# Minibinder variants against the probable transcription termination protein NusA

The target is the probable transcription termination protein NusA from Thermoplasmata.

Target sequence: MREITLSDEEIRRIRVASDITKVDILDCIEADDRIVFVVRKGLIGFALGKNARNLEILRNLFKKNIWFVEFDENEENFIRNLFKPFEVKSVTIERVGNRNVAKVEVKQREKSRIIGKGGKNVQLMRALAKRHSSVDDIQIL

Starting binder, 68 residues: DEDDIFVTVEADGKRIRFNATKIIKESGMTSTALIQLVLELVEKLPDEQKEVIELNNLEDLIALIKAV

Here is the predicted structure of the unmutated complex.
Amino acid sequence: MREITLSDEEIRRIRVASDITKVDILDCIEADDRIVFVVRKGLIGFALGKNARNLEILRNLFKKNIWFVEFDENEENFIRNLFKPFEVKSVTIERVGNRNVAKVEVKQREKSRIIGKGGKNVQLMRALAKRHSSVDDIQIL
Amino acid sequence: DEDDIFVTVEADGKRIRFNATKIIKESGMTSTALIQLVLELVEKLPDEQKEVIELNNLEDLIALIKAV
């Protein structure tokens, strides 16, 4: 899809996060009690800061859990980045009807944690995939 | 064919949609700086502006800056 809509609140959060981390922020979405920032490829270490200090600062400032996701122009790599820190055994992107579907194999004991309560985590992953790639859906195997 | 990312900035019912990939490439701006600039522009639009303003390149962005 590669279409992103931002309101003034999300843009304010992007500016604050960029000021604190000193890295360029490409996107911001909120899901549940979590704020997600998408950062350019190669910058996630700088975004986190030493001992994840920037994460703690932003968590305290926004009073929400903070998640950094690394953008990658390679769509399989971007899908893998959405699953960190969980290990991904394989990613296959397939055309199913009019939709591109990423089929992702994970450790079975981690599957429910990856999906999240009420499917909320996988829905966030799907939203990020649609905003930053051609992938329309994620199926966890 | 194009892997460009389009961003829409919305405030108070006014919207600017822009080709972020192309404008960043042409201008050298960071994503954060570009997004903030477009927010400032959308806030300056007349309240009766109902149609989405489209910025396909840096030239369009510069023209809008001059117009507001």

All structures here are predicted, and every effect rests on the model's score for the interface, not on measurement.

## 1. F6->W/S31->T

Binder F6, in the first strand, pairs its backbone with target R2 and I4. S31, in the second helix, makes a backbone hydrogen bond to target D24 and rests against L26.

The variant is superior by the score and becomes the parent. W6 pairs as before, while T31 adds hydrogen bonds to target D24 and R40. Threonine's branching may hold the hydroxyl in a useful orientation, although the tryptophan could also contribute.

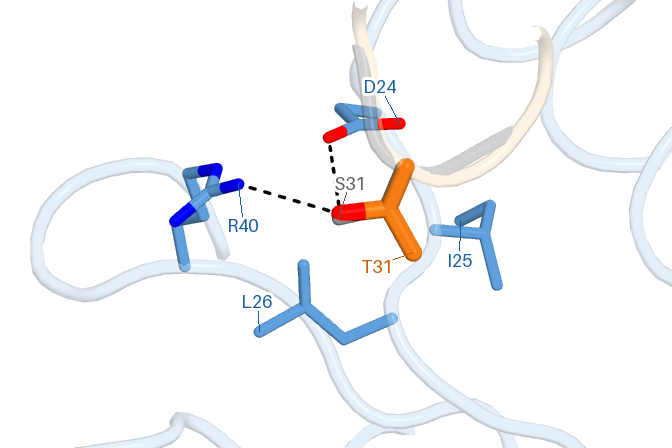
S31->T beside target D24, I25, L26 and R40, with the old side chain gray, the new one orange and target residues blue. In every panel, a dashed line is a polar contact in that particular model; only those that persist from model to model count as bonds in the text.

## 2. Q36->I/L39->G

In the binder's second helix, Q36 lies against target R15 and L39 against I11.

The modelled interface improves, and both replacements are kept. I36 still meets R15, whereas G39 hardly reaches I11. Binder I35 gains contact with target I14, and binder E10 with T5 and S7. Removing the leucine may let the binder settle closer, or isoleucine may better suit the arginine's aliphatic stem.

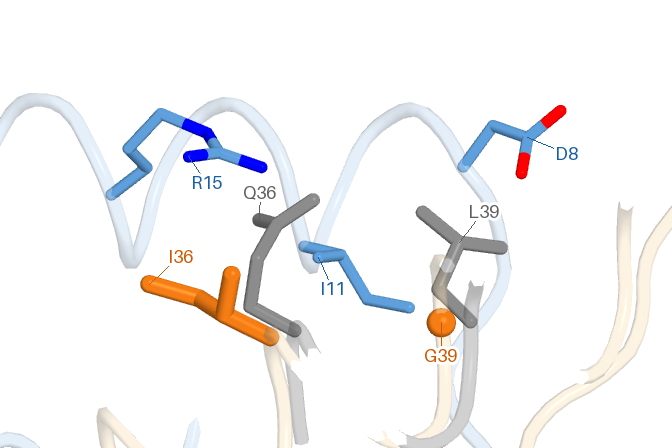
Q36->I/L39->G with target D8, I11 and R15.

## 3. D3->E/V7->I/T31->M

Binder D3, in the opening loop, forms a salt bridge with target R2, and V7 contacts target I4 and L6. T31 touches D24 and L26 and hydrogen-bonds to R40.

This variant comes out behind in the prediction and is dropped. The new glutamate reaches R2 without a salt bridge, I7 loses the I4 contact, and M31, lacking a hydroxyl, loses the bond to R40. Any of these losses could be responsible.

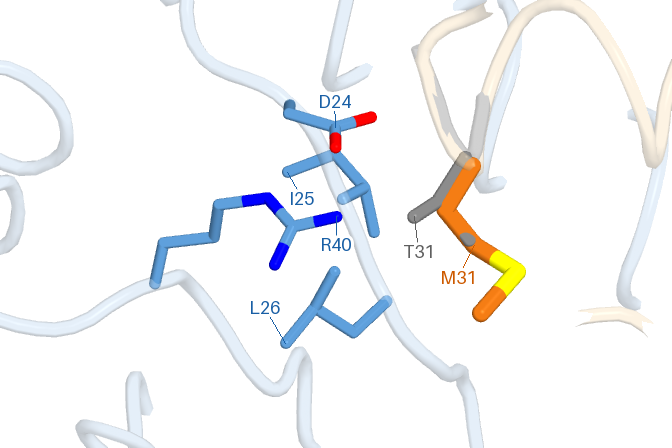
T31->M with target D24, I25, L26 and R40.

## 4. D3->W/W6->Q/I36->Y

In the parent, D3 pairs with the charge of target R2, W6 backbone-bonds to R2 and I4, and I36 leans on R15.

The combination is computed to be strongly unfavorable, so the parent stays. W3 trades the salt bridge for contact with target S133. Q6 keeps the strand pairing and touches target M1 and E3, and Y36 stays on R15. Binder T30 and I35 lose their contacts with D24 and I14, suggesting that the helix shifts, perhaps to accommodate tyrosine.

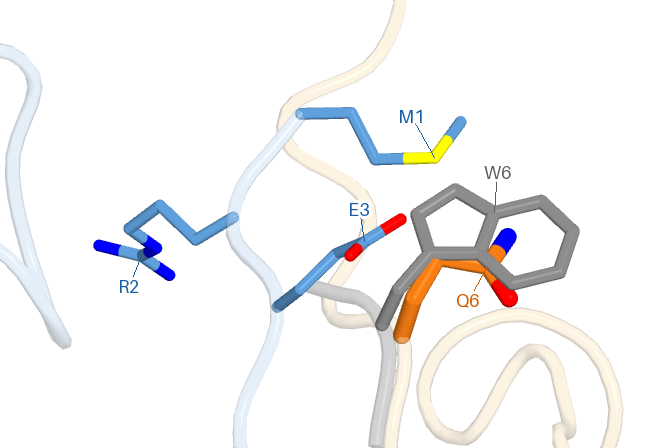
W6->Q with target M1, R2 and E3.

## 5. I5->Q/T8->I/K25->E

Binder I5, just before the first strand, rests on target R2 and I4. T8 backbone-bonds to target I4 and L6 and touches T5. K25, in the first helix, has no persistent target contact.

The variant comes out ahead and is the new parent. Q5 gives up I4 but hydrogen-bonds to the backbone of target R131. Binder I8 and W6 both gain contact with target E3, while E25 stays clear of the interface. The glutamine plausibly ties the loop to a second part of the target, though its effect is not isolated.

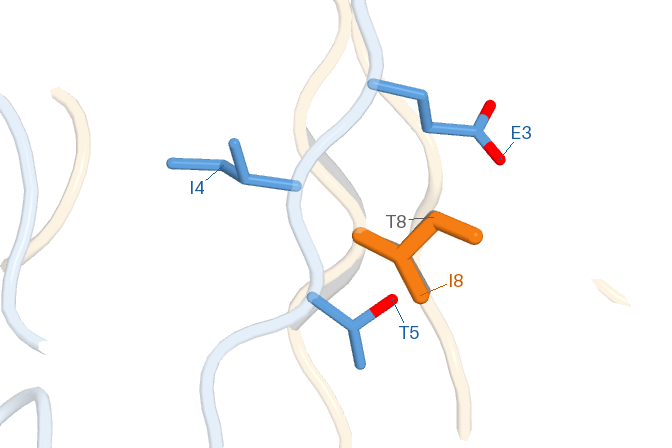
T8->I with target E3, I4 and T5.

## 6. V7->F/A11->H/I36->E

Binder V7 sits against target I4 and L6, A11 grazes D8, and I36 contacts R15.

The modelled interface deteriorates sharply, and the variant is discarded. F7 keeps both neighbors, H11 hydrogen-bonds to D8, and E36 touches R15 without forming a salt bridge. Binder Q5 loses its bond to R131, and E10 its contacts with T5 and S7. Losses at both ends of the strand suggest displacement, possibly by the bulky phenylalanine.

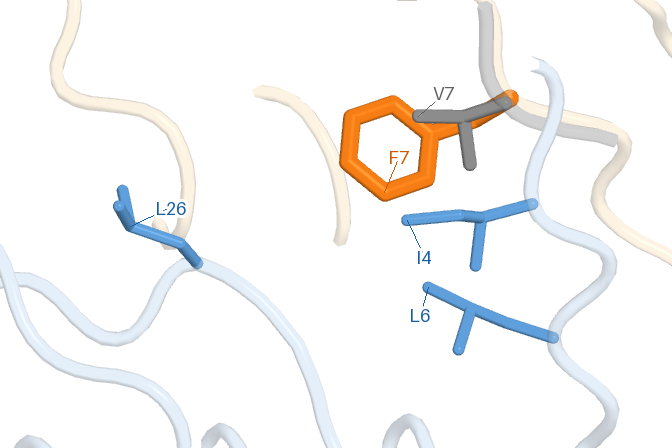
V7->F with target I4, L6 and L26.

## 7. D3->N/I8->T

Binder D3 now only brushes target R2. I8 covers target E3 and T5 while its backbone pairs with I4 and L6.

The score is essentially unchanged, and the parent is retained. N3 hydrogen-bonds to R2, and T8 loses the E3 contact but keeps the pairing. Unless these effects cancel, either β-branched residue serves at position 8, which points toward Q5 as a source of the gain in variant 5.

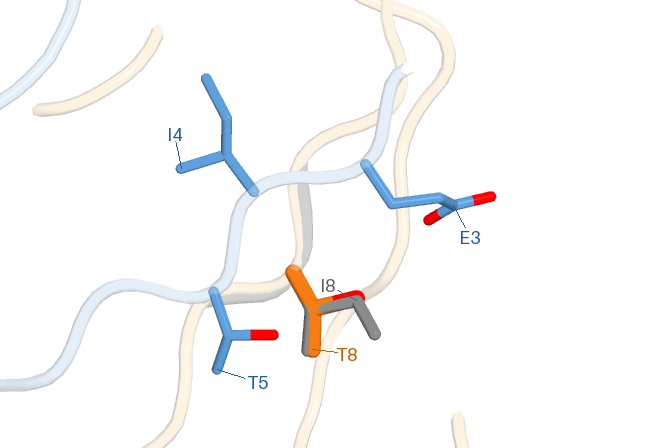
I8->T with target E3, I4 and T5.

## 8. Q5->I/E40->I

Binder Q5 touches target R2 and bonds to the R131 backbone. E40, in the second helix, forms a salt bridge with target R15.

This variant is far inferior by the score and is not kept. I5 returns to R2 and I4 but cannot make the side-chain hydrogen bond, and I40 has no lasting partner. Binder W6 and V7 also lose side-chain contacts with E3 and I4. Two polar links disappear together, so their costs cannot be separated.

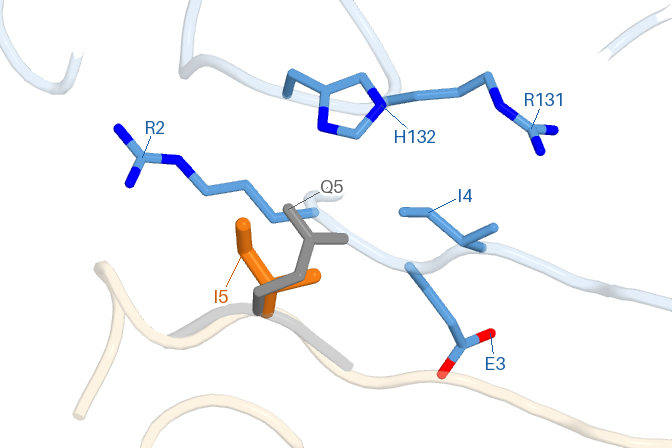
Q5->I with target R2, E3, I4, R131 and H132.

## 9. R17->D/E40->D

Binder R17, on the second strand, makes a salt bridge with target E3, as E40 does with target R15.

The pair is computed to be unfavorable and is set aside. D40 preserves its bridge, but D17 loses touch with the target, and the W6 contact with E3 and the E10 contact with S7 disappear. The charge reversal is the likelier cause, since a short acid cannot replace arginine opposite a glutamate.

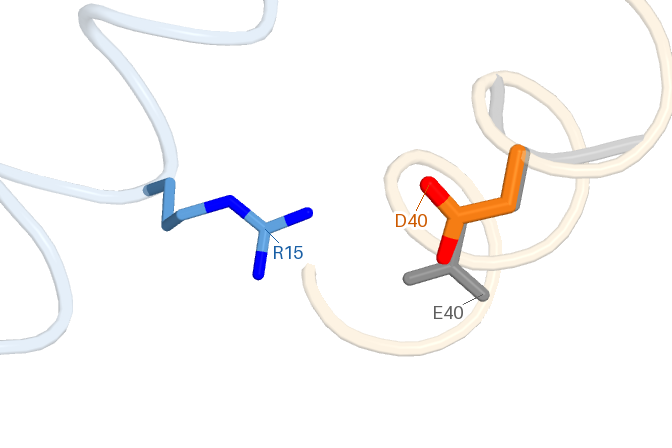
E40->D with target R15.

## 10. V9->Y/T30->Y

Binder V9 lies against target I11, and T30, in the loop before the second helix, against D24.

The prediction puts this variant far behind, and the parent stands. Y9 spreads over target L6, S7, D8 and I11 and hydrogen-bonds to D8. Y30 stays on D24, while binder E10 loses S7. The added contacts do not explain the outcome; one or both rings may be too large for a close fit.

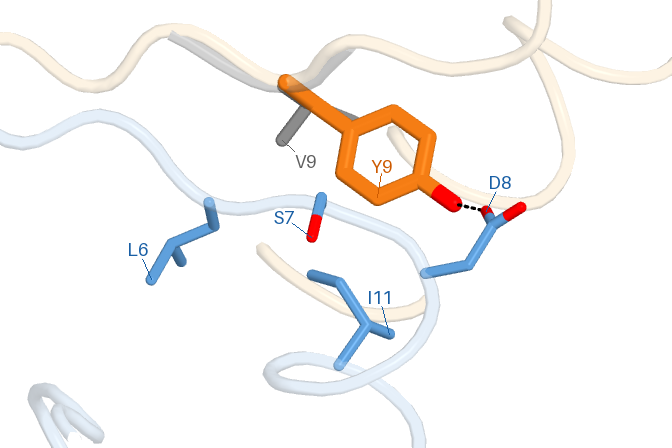
V9->Y with target L6, S7, D8 and I11.

## 11. I36->V/E40->R

Both binder residues face target R15, I36 through packing and E40 through a salt bridge.

The variant is about level with the parent, which is retained. V36 maintains the packing, while the new arginine puts a positive charge close to R15. That this is tolerated suggests the salt bridge contributes little, and shifts suspicion in variant 8 toward the loss of Q5.

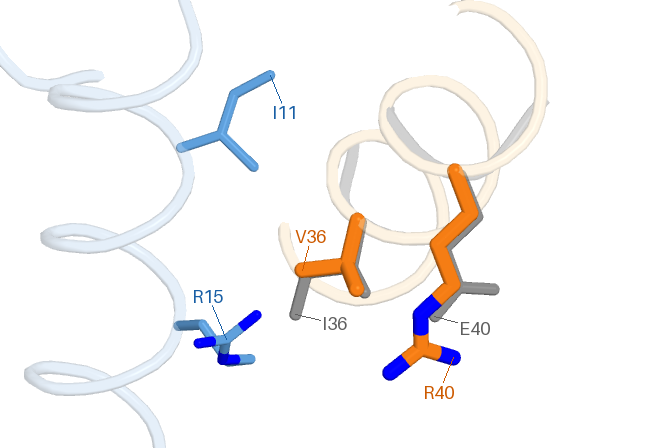
I36->V/E40->R with target I11 and R15.

## 12. D3->E/Q5->L

Binder D3 is at the fringe of target R2, while Q5 contacts R2 and bonds to the R131 backbone.

The modelled interface deteriorates, and neither replacement is adopted. The glutamate remains as peripheral as the aspartate. L5 packs against R2 and I4, as isoleucine did, without the R131 bond. That bond appears to be worth more than added hydrophobic contact here.

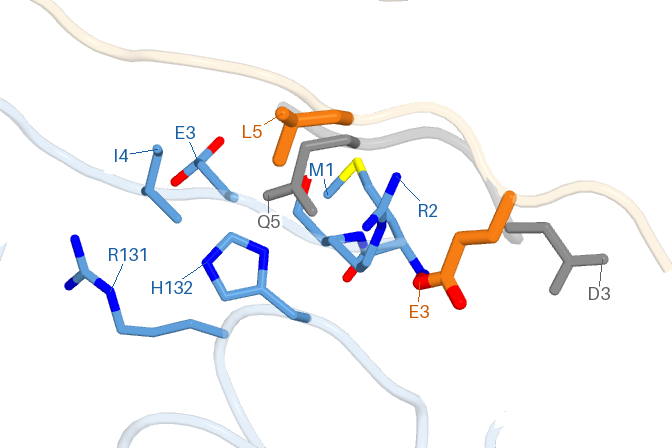
Q5->L/D3->E with target M1, R2, E3, I4, R131 and H132.

## 13. Q5->T/R17->H/E40->W

These binder positions supply polar links: Q5 to the target R131 backbone, R17 to E3, and E40 to R15.

By the score the variant is much inferior, so it is dropped. T5 touches only I4 and is presumably too short to reach R131. H17 hydrogen-bonds to E3 in place of the salt bridge, and W40 finds no stable contact. New backbone bonds from binder E2 and D4 to target M1 and R2 evidently do not compensate.

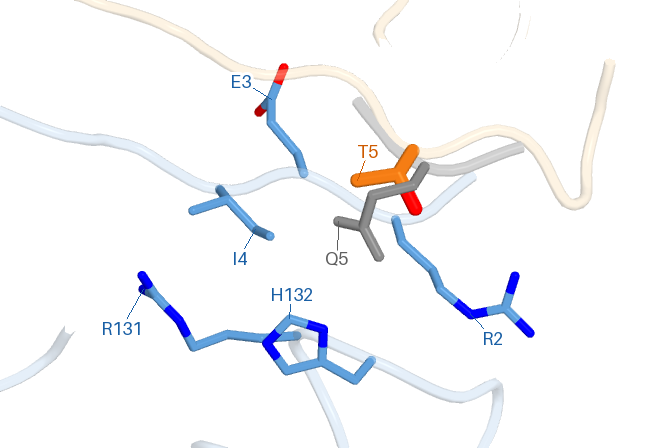
Q5->T with target R2, E3, I4, R131 and H132.

## 14. D4->Q/A11->K

Binder D4, in the opening loop, only skims target R2, and A11 does the same with D8.

The prediction shows no real difference, and the parent stays. Q4 remains marginal. K11 forms a salt bridge with D8, but neighboring E10 loses its contacts with target T5 and S7. The gain may be offset, or the bridge may be too exposed to matter.

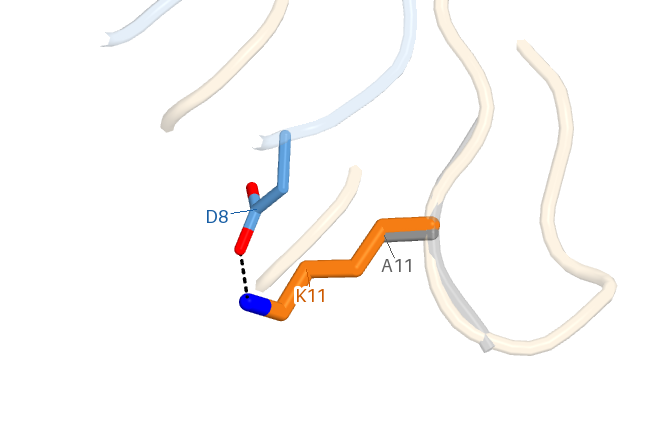
A11->K with target D8.

## 15. I8->V/T32->N

Binder I8 pairs with the target strand and covers E3 and T5. T32, near the start of the second helix, touches target I14 and hydrogen-bonds to D24 and the I25 backbone.

The variant is computed to be highly unfavorable and is not carried forward. V8 reproduces the isoleucine's contacts, so attention falls on N32, which adds bonds to target S18 and the V23 backbone but loses I14. Threonine probably fits better because it offers both a hydroxyl for the loop and a methyl for I14.

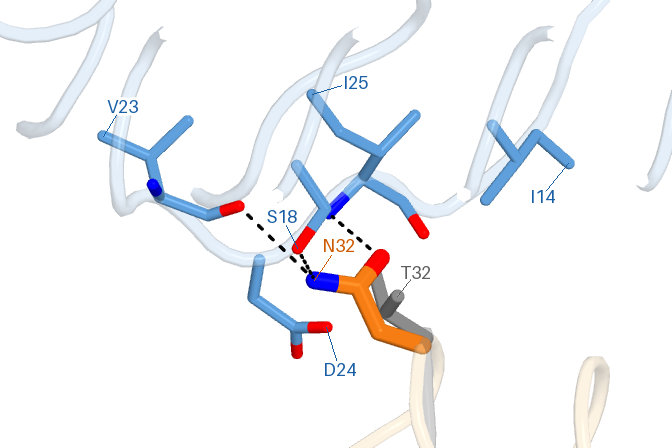
T32->N with target I14, S18, V23, D24 and I25.

## 16. R17->L/T31->F/E40->W

Binder R17 and E40 form salt bridges with target E3 and R15. T31 bonds to D24 through backbone and side chain and rests on L26.

This variant falls well behind in the prediction, leaving the parent in place. L17 scarcely meets E3, and W40 has no steady partner. F31 reaches target L6 but forfeits the side-chain bond to D24, and binder Q5 loses R131. The combined loss of polar links probably outweighs the new packing.

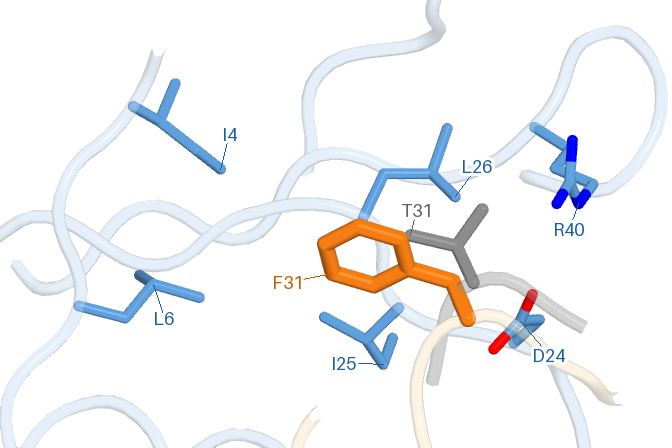
T31->F with target I4, L6, D24, I25, L26 and R40.

## 17. A11->K/T30->N

Binder A11 is barely within reach of target D8, and T30 lies on D24.

The score hardly moves, and the parent is kept. K11 again bridges to D8, N30 holds the D24 contact, and binder E40 loses its bridge to R15. Neither salt bridge seems decisive, though they could be cancelling.

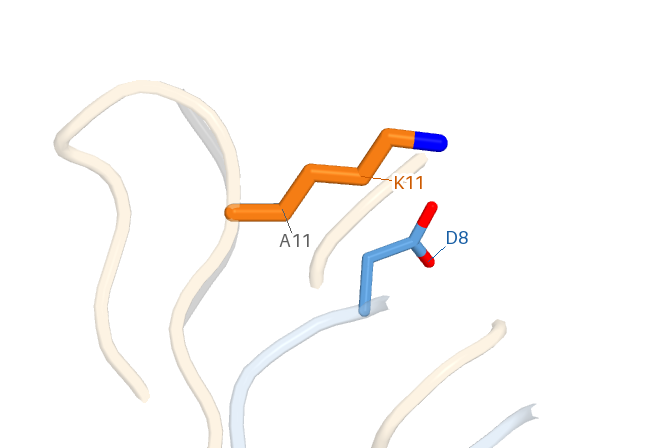
A11->K with target D8.

## 18. A11->V/E40->D

Binder A11 makes glancing contact with target D8, and E40 pairs with R15.

The modelled interface is about as good as the parent's, and the replacements are not taken up. V11 packs against D8 and D40 keeps the bridge, while binder E10 loses T5 and S7. The tolerance of D40 supports R17->D as the main liability in variant 9.

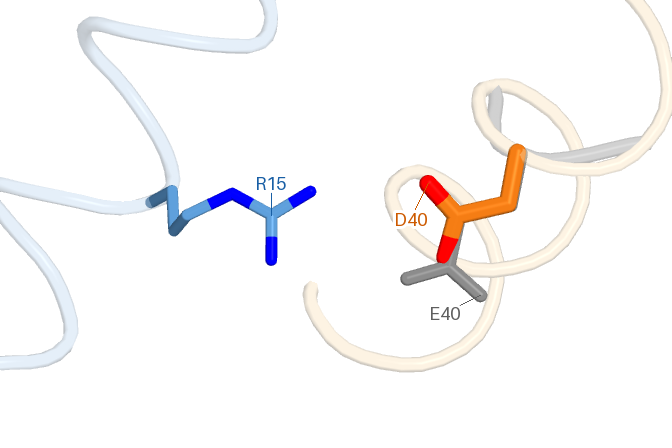
E40->D with target R15.

## What the target wants from a binder

The best design is variant 5, which carries I5->Q/F6->W/T8->I/K25->E/S31->T/Q36->I/L39->G. It is far superior to the start by the score, and its interface is predicted with confidence.

Final sequence: DEDDQWVIVEADGKRIRFNATKIIEESGMTTTALIILVGELVEKLPDEQKEVIELNNLEDLIALIKAV

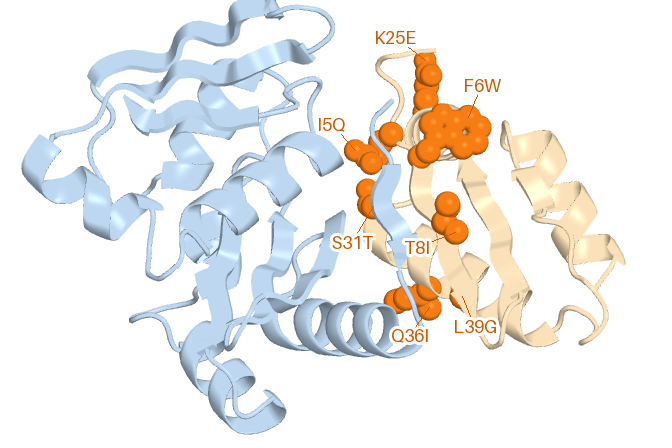
The whole final complex, with the target pale blue, the binder pale orange and side chains that differ from the start as orange spheres.

The predictions favor a binder strand whose backbone at positions 6, 8 and 10 pairs with target R2, I4 and L6. Compact hydrophobes at binder 7, 9 and 35 cover target I4, L6, I11 and I14. The best design has tryptophan at 6 and glycine at 39, though neither is tested alone. Small branched residues suit position 8, and isoleucine or valine suits 36, against target R15.

The polar links that seem to matter most are binder Q5 to the target R131 backbone, R17 to target E3, and the two threonines at 31 and 32 to the target's D24 loop. Binder positions 11 and 40 are more permissive, and salt bridges there bring no clear predicted benefit.

The predictions argue against hydrophobic or short residues at 5, loss of the positive charge at 17, and larger side chains at 31 or 32. Aromatics at 7, 9, 30 or 36 and bulky hydrophobes at 40 appear only in much poorer variants, but always alongside other replacements, so those warnings are tentative.